Target, a VRR-NUC domain-containing protein from Novosphingopyxis sp. YJ-S2-01: MPREAPKGASEVEIQASCKKRVEASFDAIMVAVPNGGKRSRWAAAQAKREGMRKGFPDTVIIGGLRNRGKVAFVEFKASSSLSTEQRDLLTTLHEAGHQCGVFRSQDTLADKLVDWGWL

Starting binder, a nanobody of 126 residues: QVQLQESGGGLVQAGGSLRLSCAASGNTDIIARLGWYRQAPGKERELVASITRRGTTNYADSVKGRFTISRDNAKNTVYLQMNSLKPEDTAVYYCAARVLDWDRPRGGEPKVKIYWGQGTQVTVSS

The two are predicted to dock like this:
Amino acid sequence: MPREAPKGASEVEIQASCKKRVEASFDAIMVAVPNGGKRSRWAAAQAKREGMRKGFPDTVIIGGLRNRGKVAFVEFKASSSLSTEQRDLLTTLHEAGHQCGVFRSQDTLADKLVDWGWL
Amino acid sequence: QVQLQESGGGLVQAGGSLRLSCAASGNTDIIARLGWYRQAPGKERELVASITRRGTTNYADSVKGRFTISRDNAKNTVYLQMNSLKPEDTAVYYCAARVLDWDRPRGGEPKVKIYWGQGTQVTVSS
Repeated sequence: MPREAPKGASEVEIQASCKKRVEASFDAIMVAVPNGGKRSRWAAAQAKREGMRKGFPDTVIIGGLRNRGKVAFVEFKASSSLSTEQRDLLTTLHEAGHQCGVFRSQDTLADKLVDWGWL
Repeated sequence: QVQLQESGGGLVQAGGSLRLSCAASGNTDIIARLGWYRQAPGKERELVASITRRGTTNYADSVKGRFTISRDNAKNTVYLQMNSLKPEDTAVYYCAARVLDWDRPRGGEPKVKIYWGQGTQVTVSS
């Protein structure tokens, strides 16, 4: 990997720009899945008890009334590759028939939502 | 790439049993499913059984109750236990790996690819 940046600055910027684009251009909301960040041992144990799953995609895009029933699972990456856990979960969701993808820009995500039929 | 090596085929009388093995090597992290297909002379290759990384199985109707697919993740090996064999089960059996490549330069959906083994002959005599 050319640079070991923390999951943060550039991935957060990609995610934030994608949220703005998705909610402005589509009848949908984009919801972050809080899988990262530092936690005390108590908070980490509590999150696991509540069902947090390591490697789950960063966000879920949920369709509004014009996109009833549509859900997409989206991972954002700047330059890093997927972890084993991320790959395994994305693969599981994709093979079950869910819309899944890994995106590096808002334009690529928006184009894919159009291809998937989002309004 | 992914390389697949089958073994365990042979000749058996109707009602008998065989156990096929398929060892996967190479870039096995990207394998979503391992499975077995078969092809009799003059027929199209058909799915027999498959198993996902998490252990979910799928079987052709013609083999349900007689065949069992299982997986040893430590050895990257999939097995097909074939019981109550019939002459109609005679075919070349191929191991197959369904691979998803998520590392696309521009992102998006994964690329799906299937890798095949060389096949192993199963012959069931009456």

The site comprised a helical face of the target, bearing R87, D88, T91, H94 and E95, and the adjacent strand around V102. The nanobody began with arginines against the acidic residues and its CDR3 residue W102 lodged between helix and strand. All structures and changes in binding described here were computed rather than measured.

Numbering is sequential along each chain rather than by an antibody scheme. Each mutant of the binder was built on, and compared with, the best design so far, termed the reference.

## Mutant 1

With R33->K + D103->E, the target was predicted to be held about equally tightly. Lysine lost the salt bridge from CDR1 to target E95. The longer glutamate kept its bridge to target R87 and also reached target S81 and L82, hydrogen bonding to the backbone of the latter. Loss and gain may have cancelled, and the reference stood.

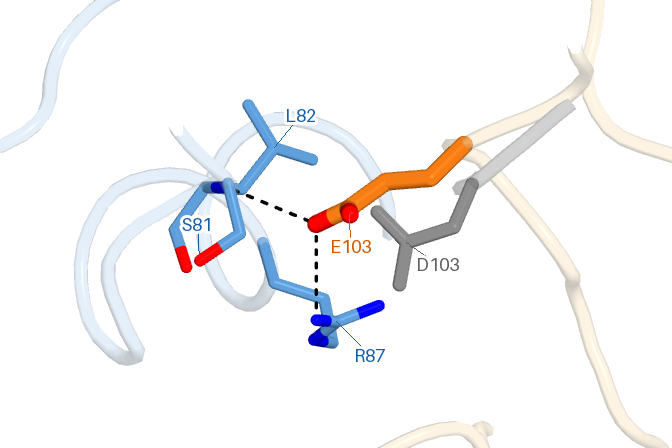
D103->E beside target S81, L82 and R87, with the old side chain in gray, the new in orange and target residues in blue. Each close-up shows one of several predicted models, with close polar atoms joined by dashes; the text follows the consensus of the predictions, so the two can differ.

## Mutant 2

For R98->N + W102->F + P105->K, the prediction was, in short, much worse. No reliable complex emerged. Binder R98 had paired with target E95, while W102 had packed across both helix and strand and hydrogen bonded to target T91. Asparagine lacks the charge and phenylalanine the ring NH, so either could have been responsible.

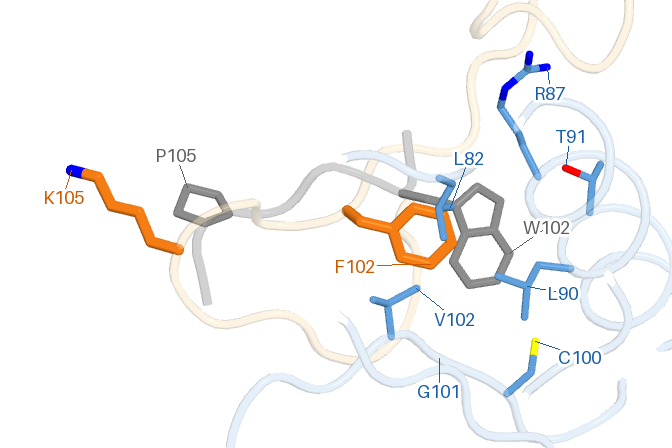
W102->F + P105->K, with target L82, L90, T91 and V102.

## Mutant 3

When the binder took on R54->H + L100->E + P110->T, the result was a large predicted loss of binding. The binder could not be placed with confidence. Its R54 had bridged to target D88, and L100 and P110 had both rested on target H94. A glutamate at 100 would also sit near target E95, plausibly repelling it.

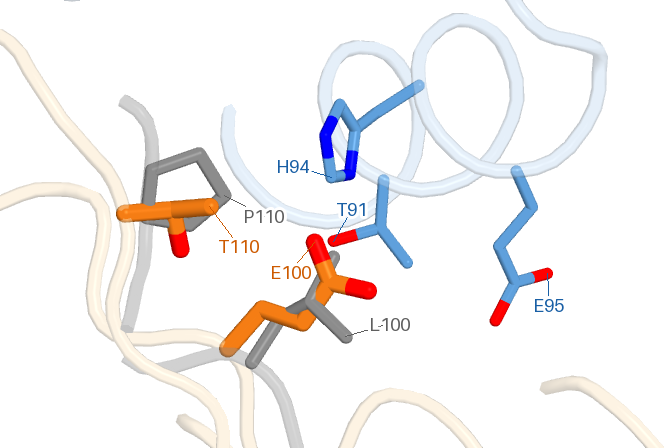
L100->E + P110->T, with target T91, H94 and E95.

## Mutant 4

What R53->L + L100->V did was strengthen predicted binding. In CDR2, leucine replaced a salt bridge to target D88 with simple packing, while the smaller valine kept target T91 and E95 but released H94. Binder D29 gained a backbone hydrogen bond with target R87, whose bridge to binder D103 lapsed. These contacts did not readily explain the gain. Both substitutions entered the reference.

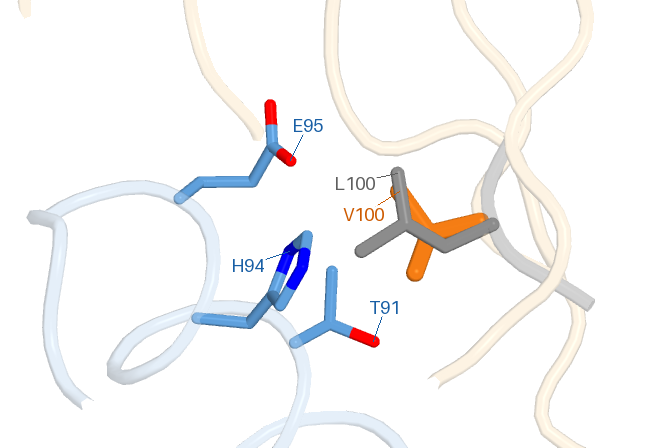
L100->V, with target T91, H94 and E95.

## Mutant 5

With L53->R + G108->Q, the target was expected to be held more weakly. Arginine recovered its bridge to target D88, but position 108 lost its backbone hydrogen bond to target V102. The binder shifted, and its A32 and R98 no longer packed on target E95. Glycine may permit a close approach to the strand that a side chain obstructs.

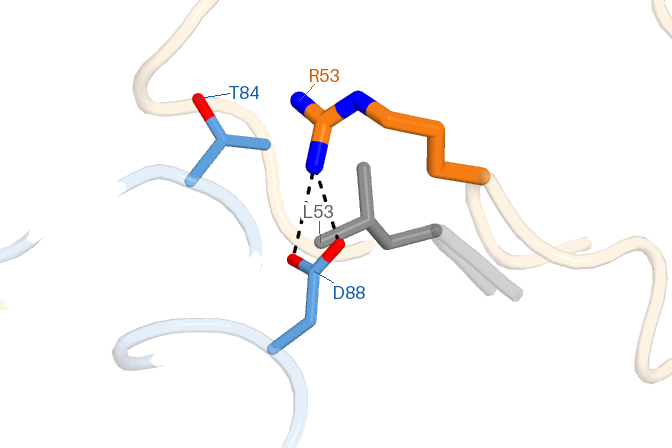
L53->R, with target T84 and D88 and the old binder laid onto the new pose.

## Mutant 6

The computed verdict on D29->R + R54->N + G107->D + I114->T was, in a word, better. Glycine 107 had only grazed the target, whereas aspartate formed a salt bridge with target R104 and hydrogen bonds to its backbone and to target T108. Binder N54 hydrogen bonded to target T92 and removed a positive charge from near target R53, and binder D103 regained its bridge to R87. Against this, binder R29 brought a like charge close to target R87; T114 made no lasting contact. All four were carried forward, their separate contributions unresolved.

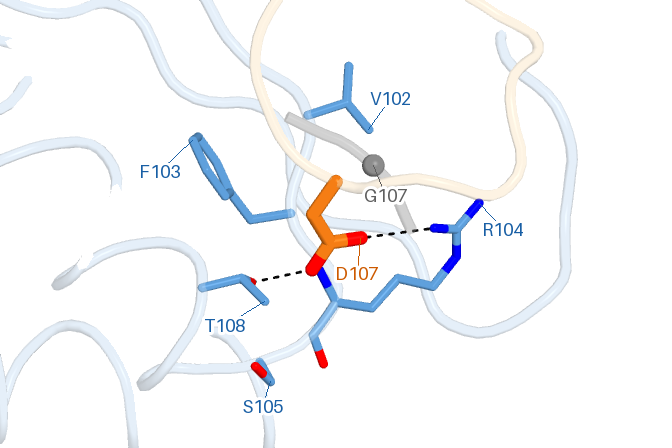
G107->D, with target F103, R104 and T108.

## Mutant 7

Giving the binder I30->S + K111->P + K113->Y resulted in a predicted improvement. Position 30 only brushed target R87, and the other two had no steady contact before or after. Binder R29 now packed on target R87 and L53 on target T91, while D107 lost several contacts. The effect was perhaps indirect, with proline stiffening CDR3. This mutant became the reference.

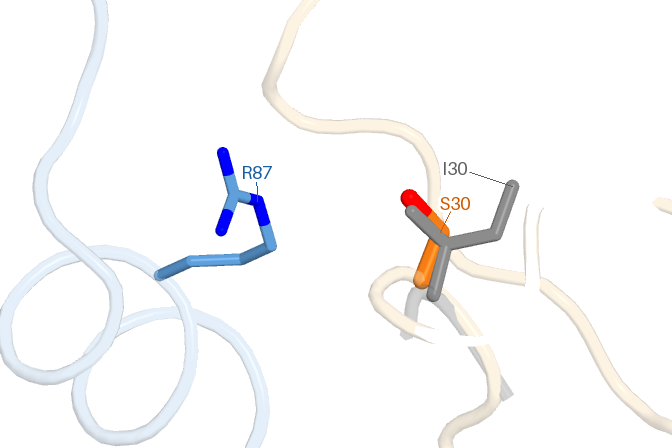
I30->S, with target R87.

## Mutant 8

The effect of D103->P + G108->I was to reduce predicted binding sharply. No dependable pose was found. Proline could not replace the bridge to target R87, and a branched side chain at 108 may have crowded the backbone pairing with target V102. Both could also have distorted CDR3.

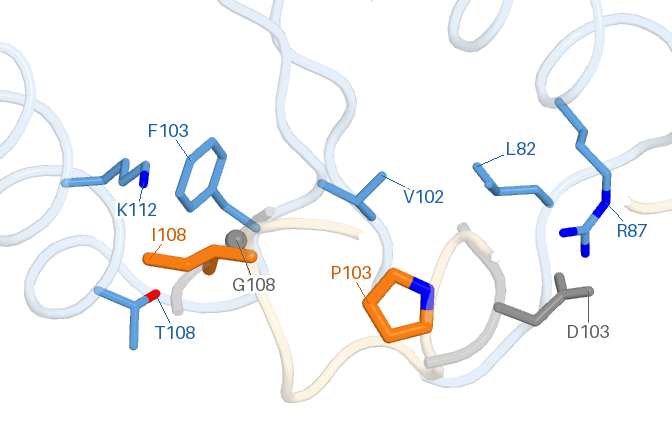
G108->I + D103->P, with target R87, V102 and F103.

## Mutant 9

With R29->D + L53->R + N54->R + V100->N, the modelled hold on the target was far weaker. Three starting residues returned: D29 hydrogen bonded to target T84, binder R53 bridged to target D88, and R54 again lay near the like-charged target R53. The polar N100 gave up valine's packing on target E95, as did binder A32 and R98. Loosening around E95 probably outweighed the restored bridge.

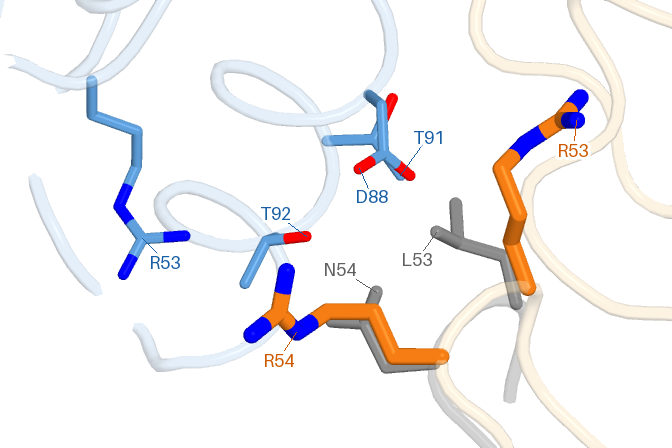
N54->R + L53->R, with target R53, D88, T91 and T92.

## Mutant 10

In sum, V100->A + W102->Y + V112->L was predicted to be much worse. The complex could not be modelled confidently. Alanine offered less surface to target E95, and tyrosine may have filled the tryptophan's site poorly, as phenylalanine may have earlier. Binder V112 had scarcely met target H94.

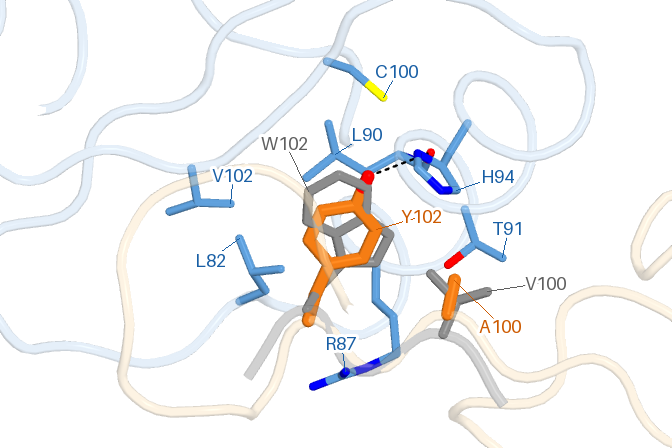
W102->Y + V100->A, with target L82, L90, T91, H94 and V102.

## Mutant 11

Introducing R98->V + G108->S led to a large loss of computed binding. Valine abandoned the packing and salt bridge that binder R98 had made with target E95. Even the small serine failed to keep the backbone bond to target V102, and neighbouring binder E109 stopped packing on target K112. Two separate attachments were thus lost together.

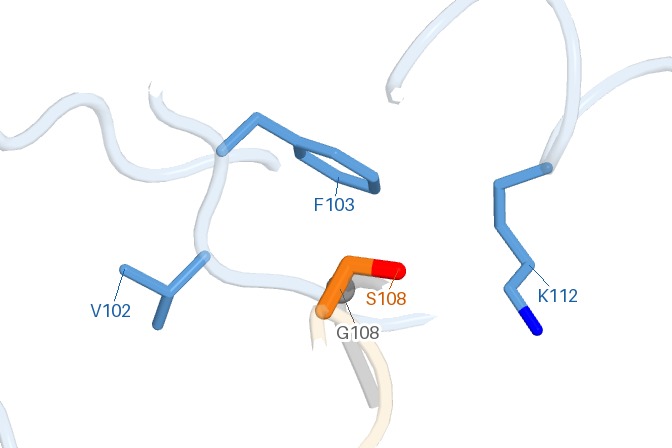
G108->S, with target V102, F103 and K112.

## Mutant 12

What S30->N + L53->H + V100->I + P110->R did was greatly weaken predicted binding. Three of them added contacts: N30 hydrogen bonded to target R87, H53 to target T92 and the D88 backbone, and I100 reached target H94. However, R110 lost proline's packing on H94, binder W102 left target G101, and binder E109 no longer packed on target K112. Disturbance of CDR3 seemed the likeliest cause.

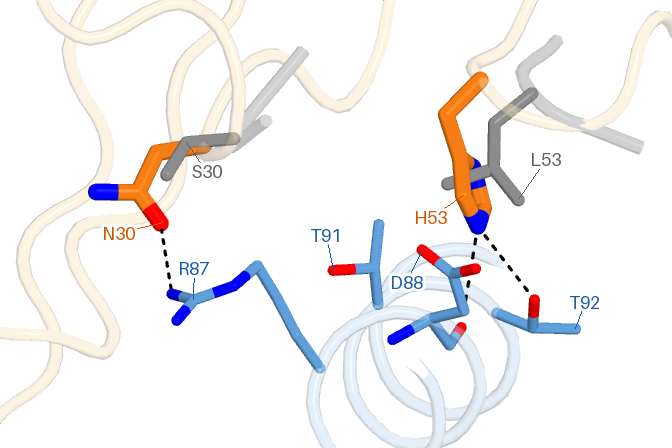
L53->H + S30->N, with target R87, D88, T91 and T92.

## Mutant 13

With R29->W + R33->K, the target was predicted to be held much more weakly. Tryptophan kept the packing on target R87 without the like charge, while lysine again lost the bridge to target E95. Since R33->K had been tolerated alongside D103->E, either that partner had compensated or W29 was costly here; the contacts could not distinguish these.

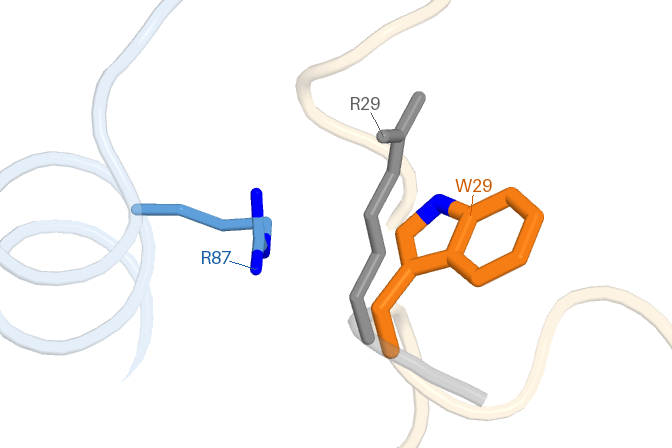
R29->W, with target R87.

## Mutant 14

The prediction for R29->K + P110->R was, briefly, far worse. Lysine made only glancing contact with target R87. Arginine 110 again failed to replace proline on target H94, and binder E109 lost both its packing and its salt bridge with target K112. The recurrence suggested that proline positions this part of the loop.

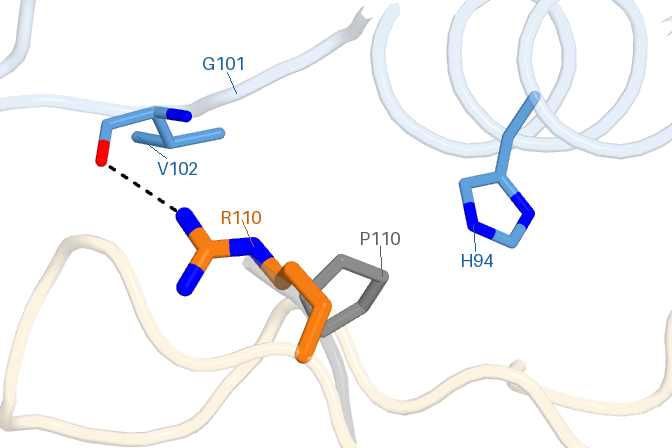
P110->R, with target H94, G101 and V102.

## Mutant 15

When the binder acquired V100->H + P105->Y, the result was a predicted loss of binding. Histidine made more contacts than valine, hydrogen bonding to target H94 and E95, and tyrosine newly packed on target V102 and R104. Yet binder W102 no longer packed on target T91, and N54 lost its bond to target T92. The bulkier residues may have displaced more useful contacts.

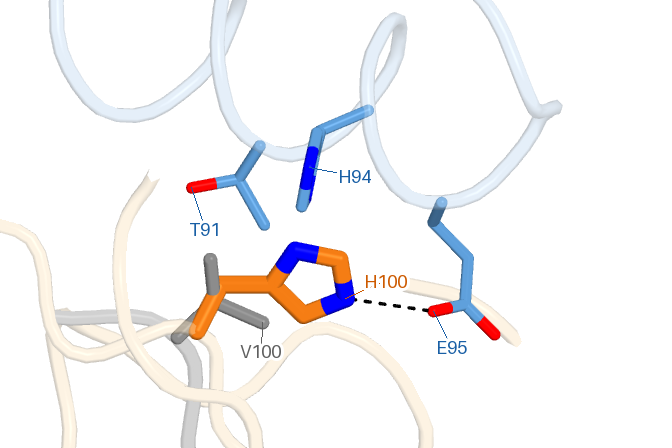
V100->H, with target T91, H94 and E95.

## Mutant 16

The effect of R98->K + E109->D was a steep fall in predicted binding. Both kept their charges and their salt bridges, to target E95 and K112 respectively. The shorter aspartate still touched target W116 but stopped packing on K112. So small a change explained the outcome poorly, although side-chain reach and shape may have mattered.

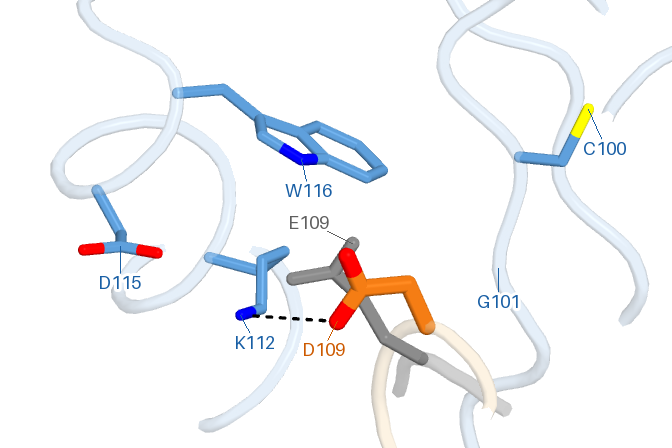
E109->D, with target K112, D115 and W116.

## The resulting design

The best design was mutant 7, which accumulated D29->R + I30->S + R53->L + R54->N + L100->V + G107->D + K111->P + K113->Y + I114->T. Its interface was modelled with confidence, and it was predicted to bind far better than the starting nanobody.

Final sequence: QVQLQESGGGLVQAGGSLRLSCAASGNTRSIARLGWYRQAPGKERELVASITLNGTTNYADSVKGRFTISRDNAKNTVYLQMNSLKPEDTAVYYCAARVVDWDRPRDGEPPVYTYWGQGTQVTVSS

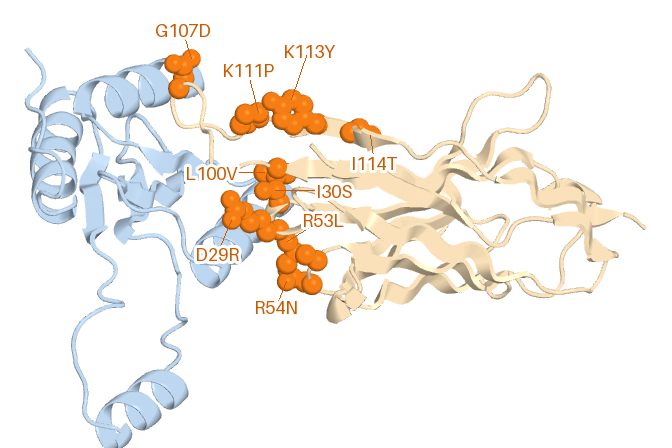
The whole final complex, with the target in pale blue, the binder in pale orange and side chains that differ from the start as orange spheres.

Because every mutant combined substitutions, preferences at single positions remained inferences. The predictions favored an interface carried by CDR3, with a tryptophan at 102 spanning target L82, L90, T91, H94 and the C100–V102 strand. They also favored glycine at binder 108 for backbone pairing with that strand, glutamate at 109 against target K112 and W116, and proline at 110 against target H94.

Along the helix, they favored arginines at binder 98 and, less certainly, 33 for target E95, an acidic residue at 103 for target R87, and a compact aliphatic residue such as valine at 100. In CDR2, leucine at 53 and asparagine at 54 accompanied better predictions than the original arginines, while the best design kept arginine at 29 despite the nearby like charge.

The predictions argued against smaller aromatics at binder 102, a side chain at 108, polar or charged residues at 100 and 110, and assuming that equal charges are interchangeable. New hydrogen bonds did not rescue predicted binding when the existing CDR3 packing was disturbed.